Notebook on a nanobody against a RelE/ParE family toxin from Caulobacter

The target was a type II toxin-antitoxin system RelE/ParE family toxin from Caulobacter, and the sequence used may be one domain of it: MRARLVDLTPEAELDLYRLYDWLFERSPKAATRLVDTFERVFENLATASDRGRDLGEGLRELIVPFGERSYVVRYETTASQVLVARVWHGLEQR
The binder was a nanobody of 113 residues, and this was its starting sequence: EVQLVESGGGVVQPGGSLRLSCVASRINIEYNFMAWYRQTPGNQRDWLATINPDGKTSYADSVKGRFTVSRDNAKNTVYLQMNSLRPEDTALYYCRDLVVFYWGQGTLVTVSS

The predicted pose of the binder on its target:
């Protein structure tokens, strides 16, 4: 019964590292807030994975507001798991 | 699975120093953002310090000048040097990789007056 886990693909992990690295070079405090924001978002997905826009076949996208900017989380769901597939800055081509 | 094990906590008098260690397994800290947080009962976790892959560091205002984050890549270990400790520094201290969701058990620091 328990614990739907939220996992990240290797691609999503790389996406996060790129986003954090870019922001850390400009504002380490903002980068820290972004990390905390994504942790909260992913925790919420563990219990409310239907919040993202349905793209079909178990795939969803969620817009994550962050100050004057936004990020996009693309994830898929199964009965027991949420798998974060990609993360982009809101202005990136995807 | 990735594991982070914090150690080095203990009881210290105000003005004292402690060095915390965070040994990582199944992740290479050299290529990751590593950070320290602390938490007191009934409160959210507070960010303290971050070290990035290039070795650049950043600190919360509350600890800047007193705490120093560093790492030893050969030992896959991140450190937090805490100087000029105050009673309000009493907390459970955690390290984390900034992508990893899991929090370890932490290491308790008690600064008693």
């Amino acid at each position: 019964m328990r614990a739907r886990l939220v996992d990240l693909t290797p691609e999503a992990e790389l996406d996060l590292y790129r986003l954090y690295d870019w922001l850390f070079e400009r504002s380490p405090k903002a980068a820290t807030r972004l990390v905390d924001t994504f942790e909260r978002v992913f925790e919420n997905l563990a219990t409310a994975s239907d919040r993202g826009r349905d793209l079909g076949e178990g795939l969803r996208e969620l817009i994550v507001p962050f100050g004057e900017r936004s990020y996009v989380v693309r994830y898929e769901t199964t009965a027991s798991q949420v798998l974060v597939a990609r993360v982009w800055h809101g202005l990136e081509q995807r | 699975e990735v594991q982070l094990v914090e150690s080095g906590g203990g009881v210290v008098q105000p003005g004292g120093s402690l060095r915390l260690s965070c040994v990582a397994s199944r992740i290479n800290i050299e290529y990751n953002f590593m950070a320290w947080y602390r938490q007191t009962p009934g409160n959210q976790r507070d960010w303290l310090a971050t070290i990035n892959p290039d070795g650049k560091t950043s600190y919360a205002d509350s600890v800047k000048g007193r705490f120093t984050v560093s790492r030893d890549n050969a030992k896959n270990t991140v450190y937090l040097q805490m100087n000029s400790l105050r009673p309000e520094d009493t907390a459970l201290y955690y390290c984390r990789d900034l992508v990893v969701f899991y929090w370890g058990q932490g290491t308790l620091v008690t600064v008693s007056s």

Both chains were numbered sequentially as shown, so the binder's numbers do not follow an antibody scheme. Every structure and every binding effect described here was computed from structural models; none was measured.

The site on the target was mostly helical. Its greasy and aromatic part included L16, Y17, Y20, F24, V35, F38 and F42, with L8 coming from a strand. Around these sat many acids, E13, D21, E25, D36 and E39, and one lysine, K29. In the starting model the binder's V99 (CDR3) lay against target E13, L16, Y17 and Y20, and its F33 (CDR1) against target Y20, D21 and F24. Binder R96 formed a salt bridge with target E39, and binder D61 formed one with target K29. Several CDR2 residues gathered around target F24. This design was the first template.

Round 1 tested the mutation Y59E. Binder Y59, in CDR2, had only a light contact with target K29. The Y59E form of the binder was predicted to grip the target just as tightly as the template, which stayed unchanged. In the model E59 made no lasting contact with the target, not even with the oppositely charged K29. Probably little changed because the tyrosine had contributed little.

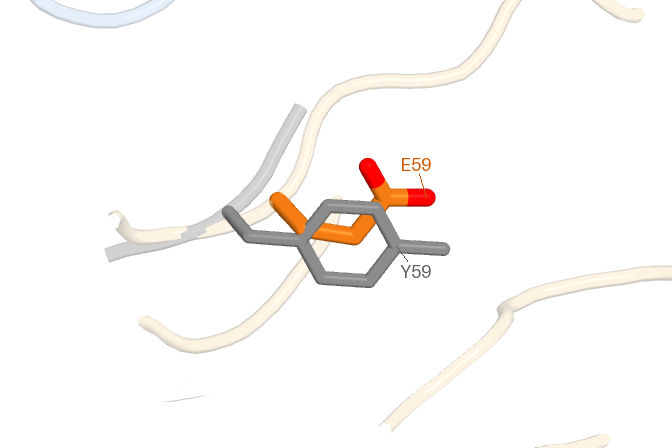
Close-up of Y59E, with the old side chain in gray and the new one in orange; no target residue (blue) is close enough to be drawn. Only one of the repeated predictions is pictured each time, with dashes for its possible hydrogen bonds; the description keeps to bonds found in a majority of the models.

Round 2 tested D54G on the same template. Binder D54, in CDR2, sat near target D21 and E25, all three negatively charged. The binder with D54G was expected to bind the target as avidly as the template, and the mutation was not carried forward. G54 had no lasting contact of its own. Taking a negative charge away from two acids might have been expected to help, and the contacts do not show why it made no difference here.

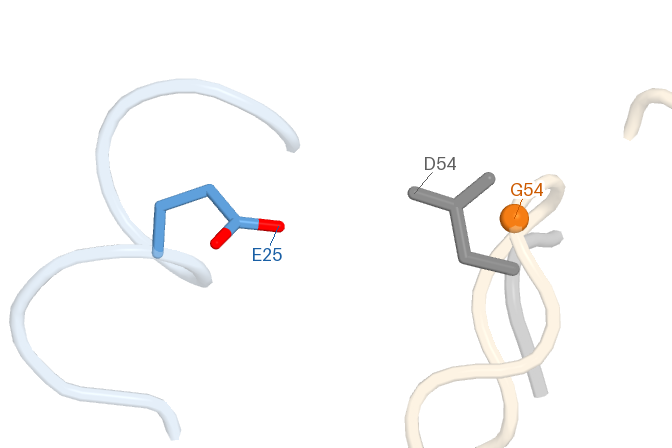
Close-up of D54G, with the old side chain in gray, the new one in orange and target E25 in blue.

Round 3 tested V99L, still on the starting design. Binder V99, in CDR3, rested against target E13, L16, Y17 and Y20. With V99L in place, the template was predicted to remain much the better binder of the target, so V99 was kept. The model gave no reliable placement for the mutant, so there were no new contacts to read. Leucine is as greasy as valine, so a loss of hydrophobic character cannot be the cause; its different size and branching may have suited this spot poorly.

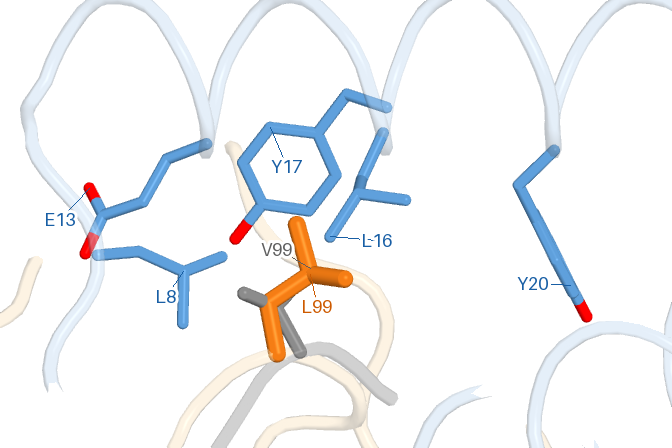
Close-up of V99L, with the old side chain in gray, the new one in orange and target L8, E13, L16, Y17 and Y20 in blue.

Round 4 tested F33W + L98F on the same template. Binder F33 lay against target Y20, D21 and F24, and binder L98, in CDR3, against target V35. The F33W + L98F form was predicted to grip the target just as tightly, and the template stood. W33 kept the old neighbors and added target Y17. F98 kept V35, reached Y20, and made a hydrogen bond to Y20 through its backbone. Binder R96 gained a salt bridge with target D36, while binder V99 lost its contact with Y20. The gains and losses may have offset each other, but the pair was tested together, so neither mutation can be judged alone.

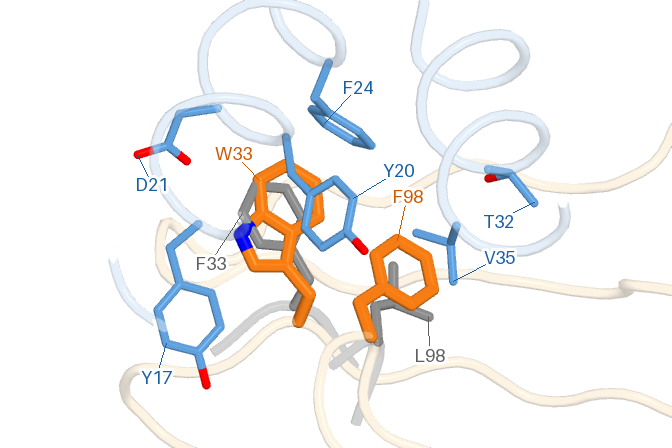
Close-up of F33W and L98F, with the old side chains in gray, the new ones in orange and target Y17, Y20, D21, F24, T32 and V35 in blue.

Round 5 tested P53S + S58G, again on the starting design. Binder P53, in CDR2, had no lasting contact with the target, while binder S58, also in CDR2, lay against target F24 and P28. The binder with P53S + S58G was expected to bind the target more avidly than the template, and both mutations were carried forward. S53 still had no lasting contact, and G58 kept only a light one with F24 and P28. Elsewhere, binder W47 reached P28, binder N52 formed a hydrogen bond to target D21, and binder R96 formed a salt bridge with target D36; the bridge between binder D61 and target K29 was lost. The smaller residue at 58 may have let its neighbors settle closer, but the two mutations were not separated.

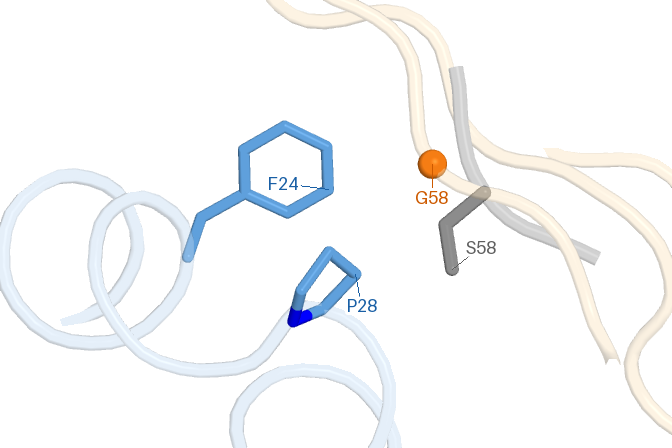
Close-up of S58G, with the old side chain in gray, the new one in orange and target F24 and P28 in blue.

Round 6 tested Y31N on the new template, which carried S53 and G58. Binder Y31, in CDR1, only grazed target Y17. With Y31N made, the template was predicted to be matched as a binder of the target, and Y31 stayed. N31 had the same slight contact with Y17. A side chain at the edge of the contact probably has little to lose.

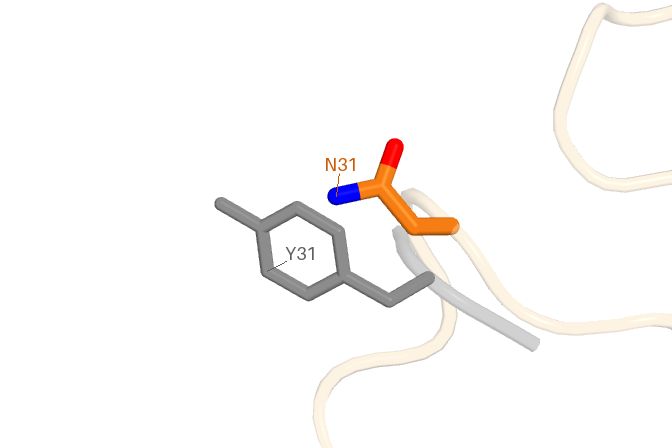
Close-up of Y31N, with the old side chain in gray and the new one in orange; no target residue is close enough to be drawn.

Round 7 tested Y31K at the same position and on the same template, where binder Y31 again had just that faint contact with target Y17. The Y31K form was predicted to grip the target just as tightly, so the template did not change. K31 touched Y17 as lightly as before and found no acidic partner, which probably explains why its positive charge brought no gain.

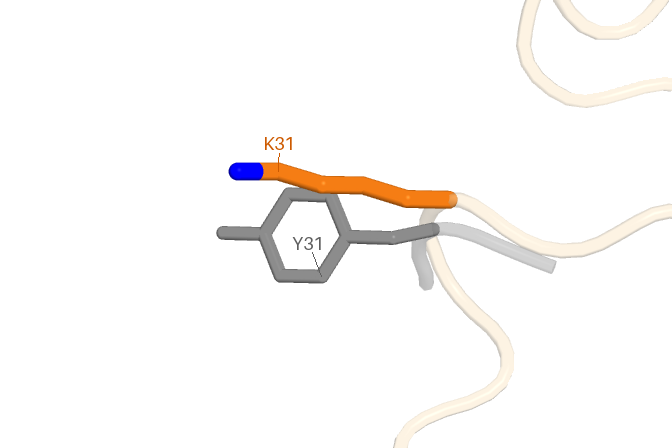
Close-up of Y31K, with the old side chain in gray and the new one in orange; no target residue is close enough to be drawn.

Round 8 tested N52F. Binder N52, in CDR2, made a hydrogen bond to target D21 and lay against target F24. The binder with N52F was expected to bind the target less avidly than the template, and N52 was retained. F52 sat against both D21 and F24, and binder K56 gained a salt bridge with D21. However, binder F33 lost its contact with F24, and binder Y37 lost its hydrogen bond to target D36. Phenylalanine cannot replace the side-chain hydrogen bonding of asparagine, and its bulk may have disturbed F33.

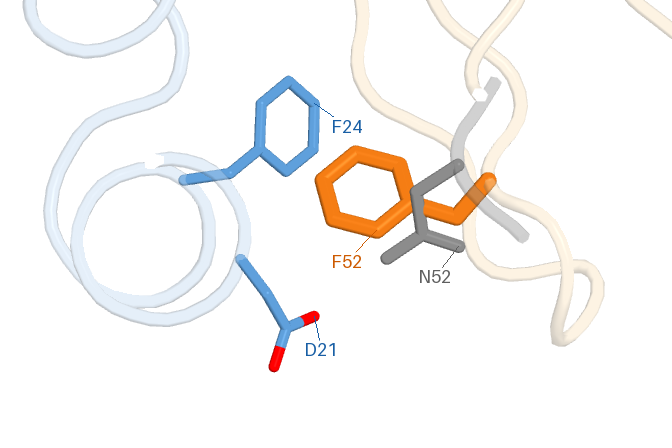
Close-up of N52F, with the old side chain in gray, the new one in orange and target D21 and F24 in blue.

Round 9 tested D54G again, now on the template with S53 and G58. Binder D54 was near target D21, another negative charge. With D54G in place, the template was predicted to be outperformed as a binder of the target, and G54 was carried forward. G54 itself made no lasting contact. Binder N52 gained a hydrogen bond to target E25, and S53 gained one to target Y17 through its backbone. Three contacts disappeared: binder Y37 with D36, K56 with E25, and W103 with E39. Relief from like-charge repulsion is a plausible reason, though the same mutation had made no difference in the starting design, so its value seems to depend on the neighboring residues.

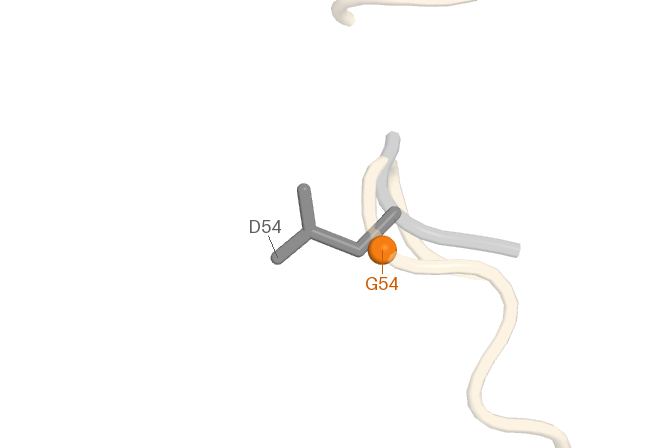
Close-up of D54G in the later template, with the old side chain in gray and the new one in orange; no target residue is close enough to be drawn.

Round 10 tested F33V on the template with S53, G54 and G58. Binder F33 now lay against target Y17, Y20, D21 and F24. The F33V form was predicted to grip the target far less tightly, and F33 stayed. V33 had only light contact with Y17 and D21. S53 gained a hydrogen bond to D21, but N52 lost its own to D21, S53 lost its backbone bond to Y17, and R96 lost its bridge to D36. Valine is smaller and not aromatic, so it probably left much of this greasy surface uncovered.

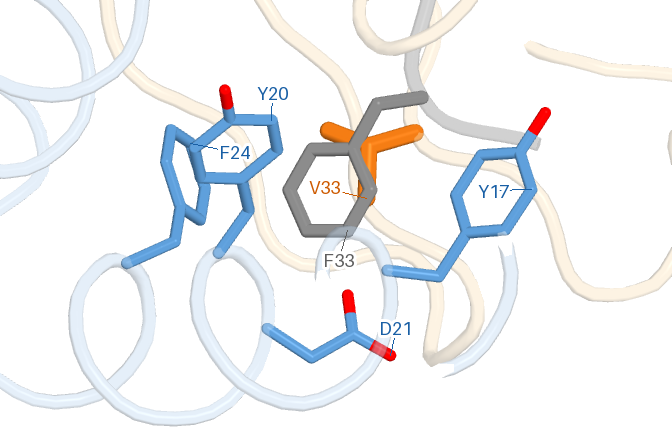
Close-up of F33V, with the old side chain in gray, the new one in orange and target Y17, Y20, D21 and F24 in blue.

Round 11 tested S53K. Binder S53 lay against target Y17 and hydrogen-bonded to it, in part through its backbone. The binder with S53K was expected to bind the target as avidly as the template, so S53 was kept. K53 retained the backbone hydrogen bond and the packing against Y17. Binder K56 gained a salt bridge with target E25, while N52 lost its hydrogen bond to that same residue. The contacts that survived at Y17 may be why so little changed.

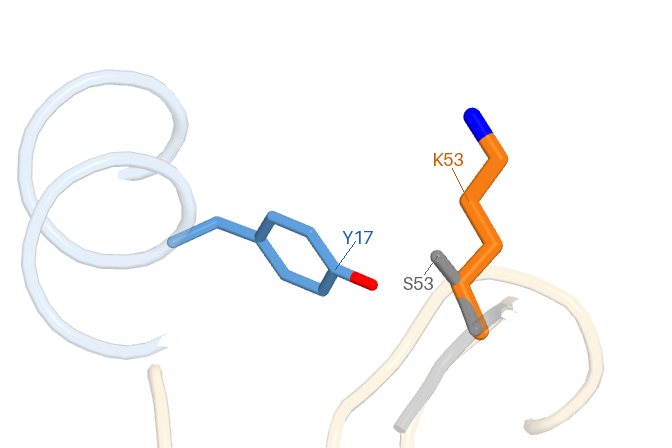
Close-up of S53K, with the old side chain in gray, the new one in orange and target Y17 in blue.

Round 12 tested F33L + V99E. Binder F33 covered target Y17, Y20, D21 and F24, and binder V99 covered E13, Y17 and Y20. With F33L + V99E made, the template was predicted to remain the better binder of the target, and neither mutation was kept. L33 still reached all four of its neighbors, but E99 kept only Y17. S53 lost its backbone bond to Y17, and binder F101 lost target F38. A charged side chain on a greasy patch, close to the acid E13, probably fits badly, although the pair does not show how much each mutation cost.

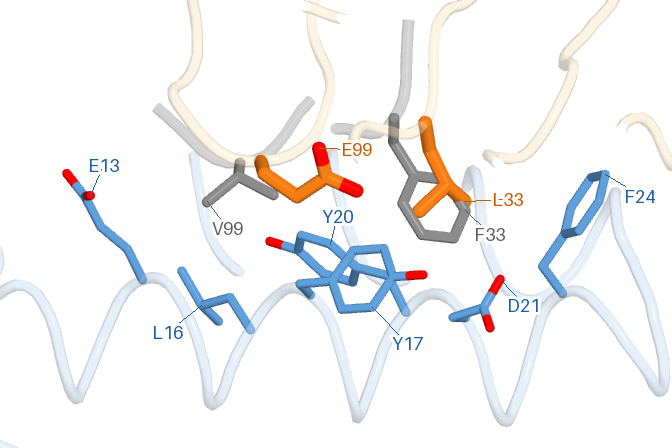
Close-up of F33L and V99E, with the old side chains in gray, the new ones in orange and target E13, L16, Y17, Y20, D21 and F24 in blue.

Round 13 tested V99I. Binder V99 was in contact with target E13, Y17 and Y20. The V99I form was predicted to grip the target more tightly, and I99 joined the template. I99 held those three residues and added L16, while N52 lost its hydrogen bond to E25. Isoleucine is slightly larger than valine and branches at the same point, so it probably filled the greasy patch better without changing the fit.

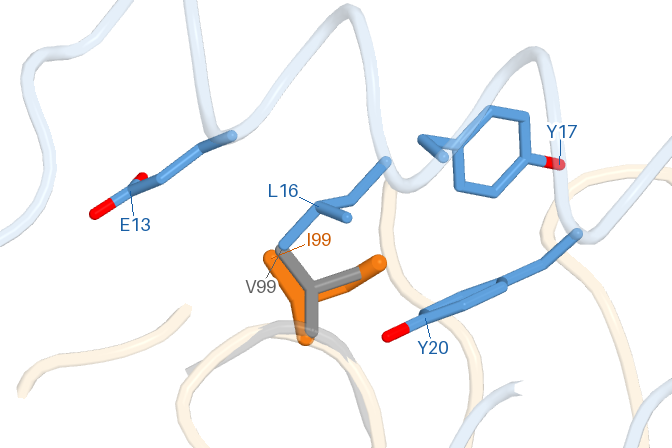
Close-up of V99I, with the old side chain in gray, the new one in orange and target E13, L16, Y17 and Y20 in blue.

Round 14 tested F33S on the template with S53, G54, G58 and I99. Binder F33 again lay against target Y17, Y20, D21 and F24. The binder with F33S was expected to bind the target far less avidly than the template, and F33 stayed. S33 touched Y20 and hydrogen-bonded to D21. Binder N32 and T50 gained hydrogen bonds to Y17 and Y20, but W47 lost K29, N52 lost its bond to D21, and S53 lost its backbone bond to Y17. The new polar contacts apparently could not make up for the lost aromatic surface.

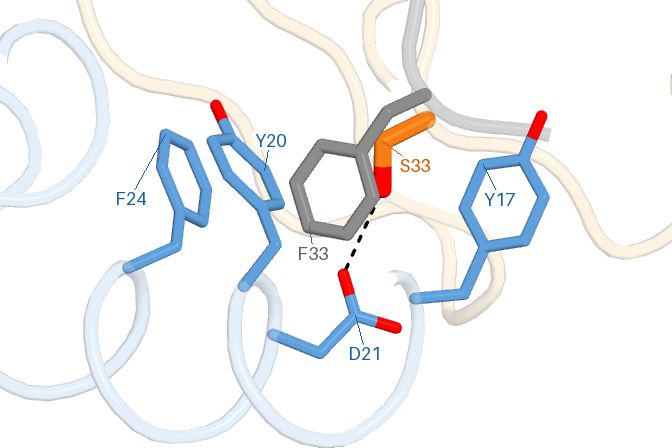
Close-up of F33S, with the old side chain in gray, the new one in orange and target Y17, Y20, D21 and F24 in blue.

Round 15 tested I29V. Binder I29, in CDR1, had no lasting contact with the target. With I29V made, the template was predicted to be matched as a binder of the target, and it was left as it was. V29 had no lasting contact either. The change was small, between two similar greasy residues away from the contact, which probably explains the result.

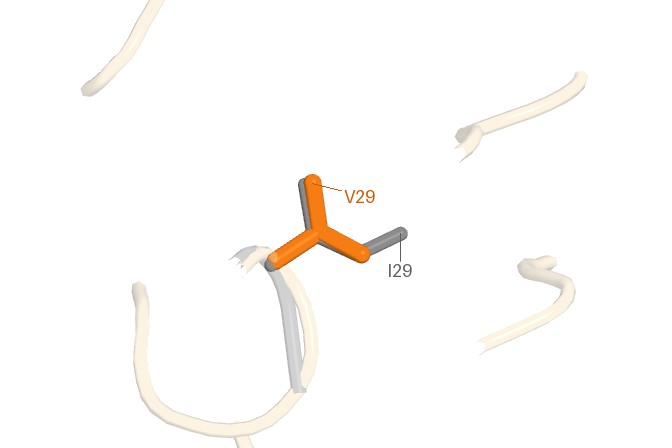
Close-up of I29V, with the old side chain in gray and the new one in orange; no target residue is close enough to be drawn.

Round 16 tested N32S. Binder N32, in CDR1, brushed against target Y17. The N32S form was predicted to grip the target more tightly, and S32 was carried forward. S32 had the same slight contact with Y17, and no other contact changed, so the contacts do not explain the gain.

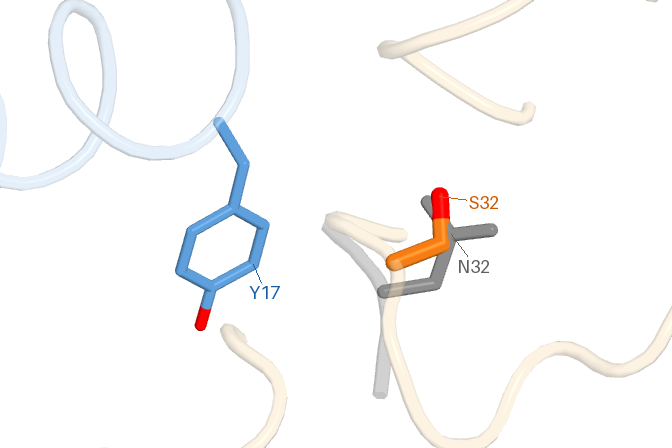
Close-up of N32S, with the old side chain in gray, the new one in orange and target Y17 in blue.

Round 17 tested I99G on the template that now also held S32. Binder I99 lay against target E13, L16, Y17 and Y20. The binder with I99G was expected to bind the target far less avidly than the template, and I99 was kept. G99 only skimmed L8, E13, L16 and Y17. Binder S32 and D97 gained hydrogen bonds to Y17, and L98 reached Y20, but S53 lost both of its hydrogen bonds to Y17 and W47 lost K29. Glycine has no side chain to cover the greasy patch, which is the likely reason.

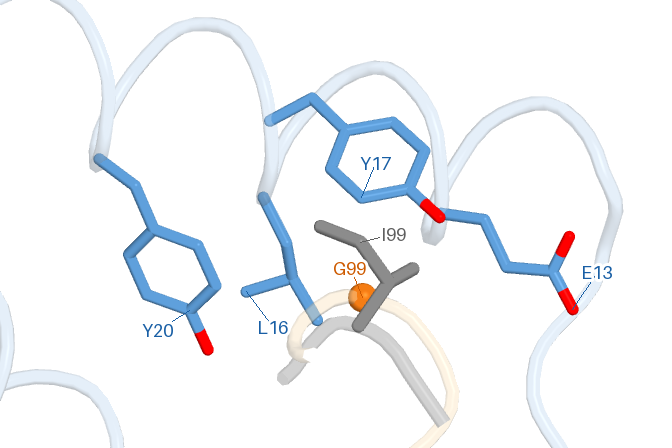
Close-up of I99G, with the old side chain in gray, the new one in orange and target E13, L16, Y17 and Y20 in blue.

The best design was therefore the template from round 16, which carried N32S, P53S, D54G, S58G and V99I. It was predicted to bind far more strongly than the starting design, and its modelled interface was a confident one. Its sequence was: EVQLVESGGGVVQPGGSLRLSCVASRINIEYSFMAWYRQTPGNQRDWLATINSGGKTGYADSVKGRFTVSRDNAKNTVYLQMNSLRPEDTALYYCRDLIVFYWGQGTLVTVSS

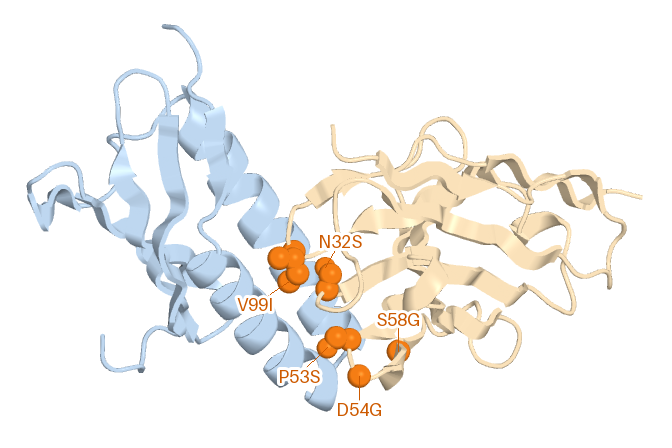
The whole final complex, with the target in pale blue, the binder in pale orange and the side chains that differ from the start shown as orange spheres.

Taken together, the predictions favor a binder that covers the target's greasy helical surface and respects the acids around it. Binder position 33 should carry a large aromatic side chain against target Y17, Y20, D21 and F24. Valine and serine there were each predicted to be far worse; tryptophan held even, though only alongside L98F, and leucine was tested only alongside V99E, in a pair that did worse. Binder position 99 should carry a greasy side chain of the right shape against E13, L16, Y17 and Y20: isoleucine was favored over valine, while leucine and glycine were both far worse. Glutamate looks unsuitable there, with the doubt that comes from its pairing with F33L.

Binder position 52 is better served by asparagine, which can hydrogen-bond to D21 and still lie against F24, than by phenylalanine. At position 54, glycine was favored over aspartate once S53 and G58 were present, so a negative charge facing D21 is best avoided in that setting. Serine at 53 and glycine at 58 helped as a pair, and lysine at 53 did equally well later. Serine at 32 was favored for reasons the contacts do not reveal. Positions 29, 31 and 59 tolerated the changes tried. Binder R96, which bridges D36 and E39 in the final model, and W47 and F101, which cover greasy parts of the site, were never varied; their contacts make them sensible to keep, but their importance was not tested.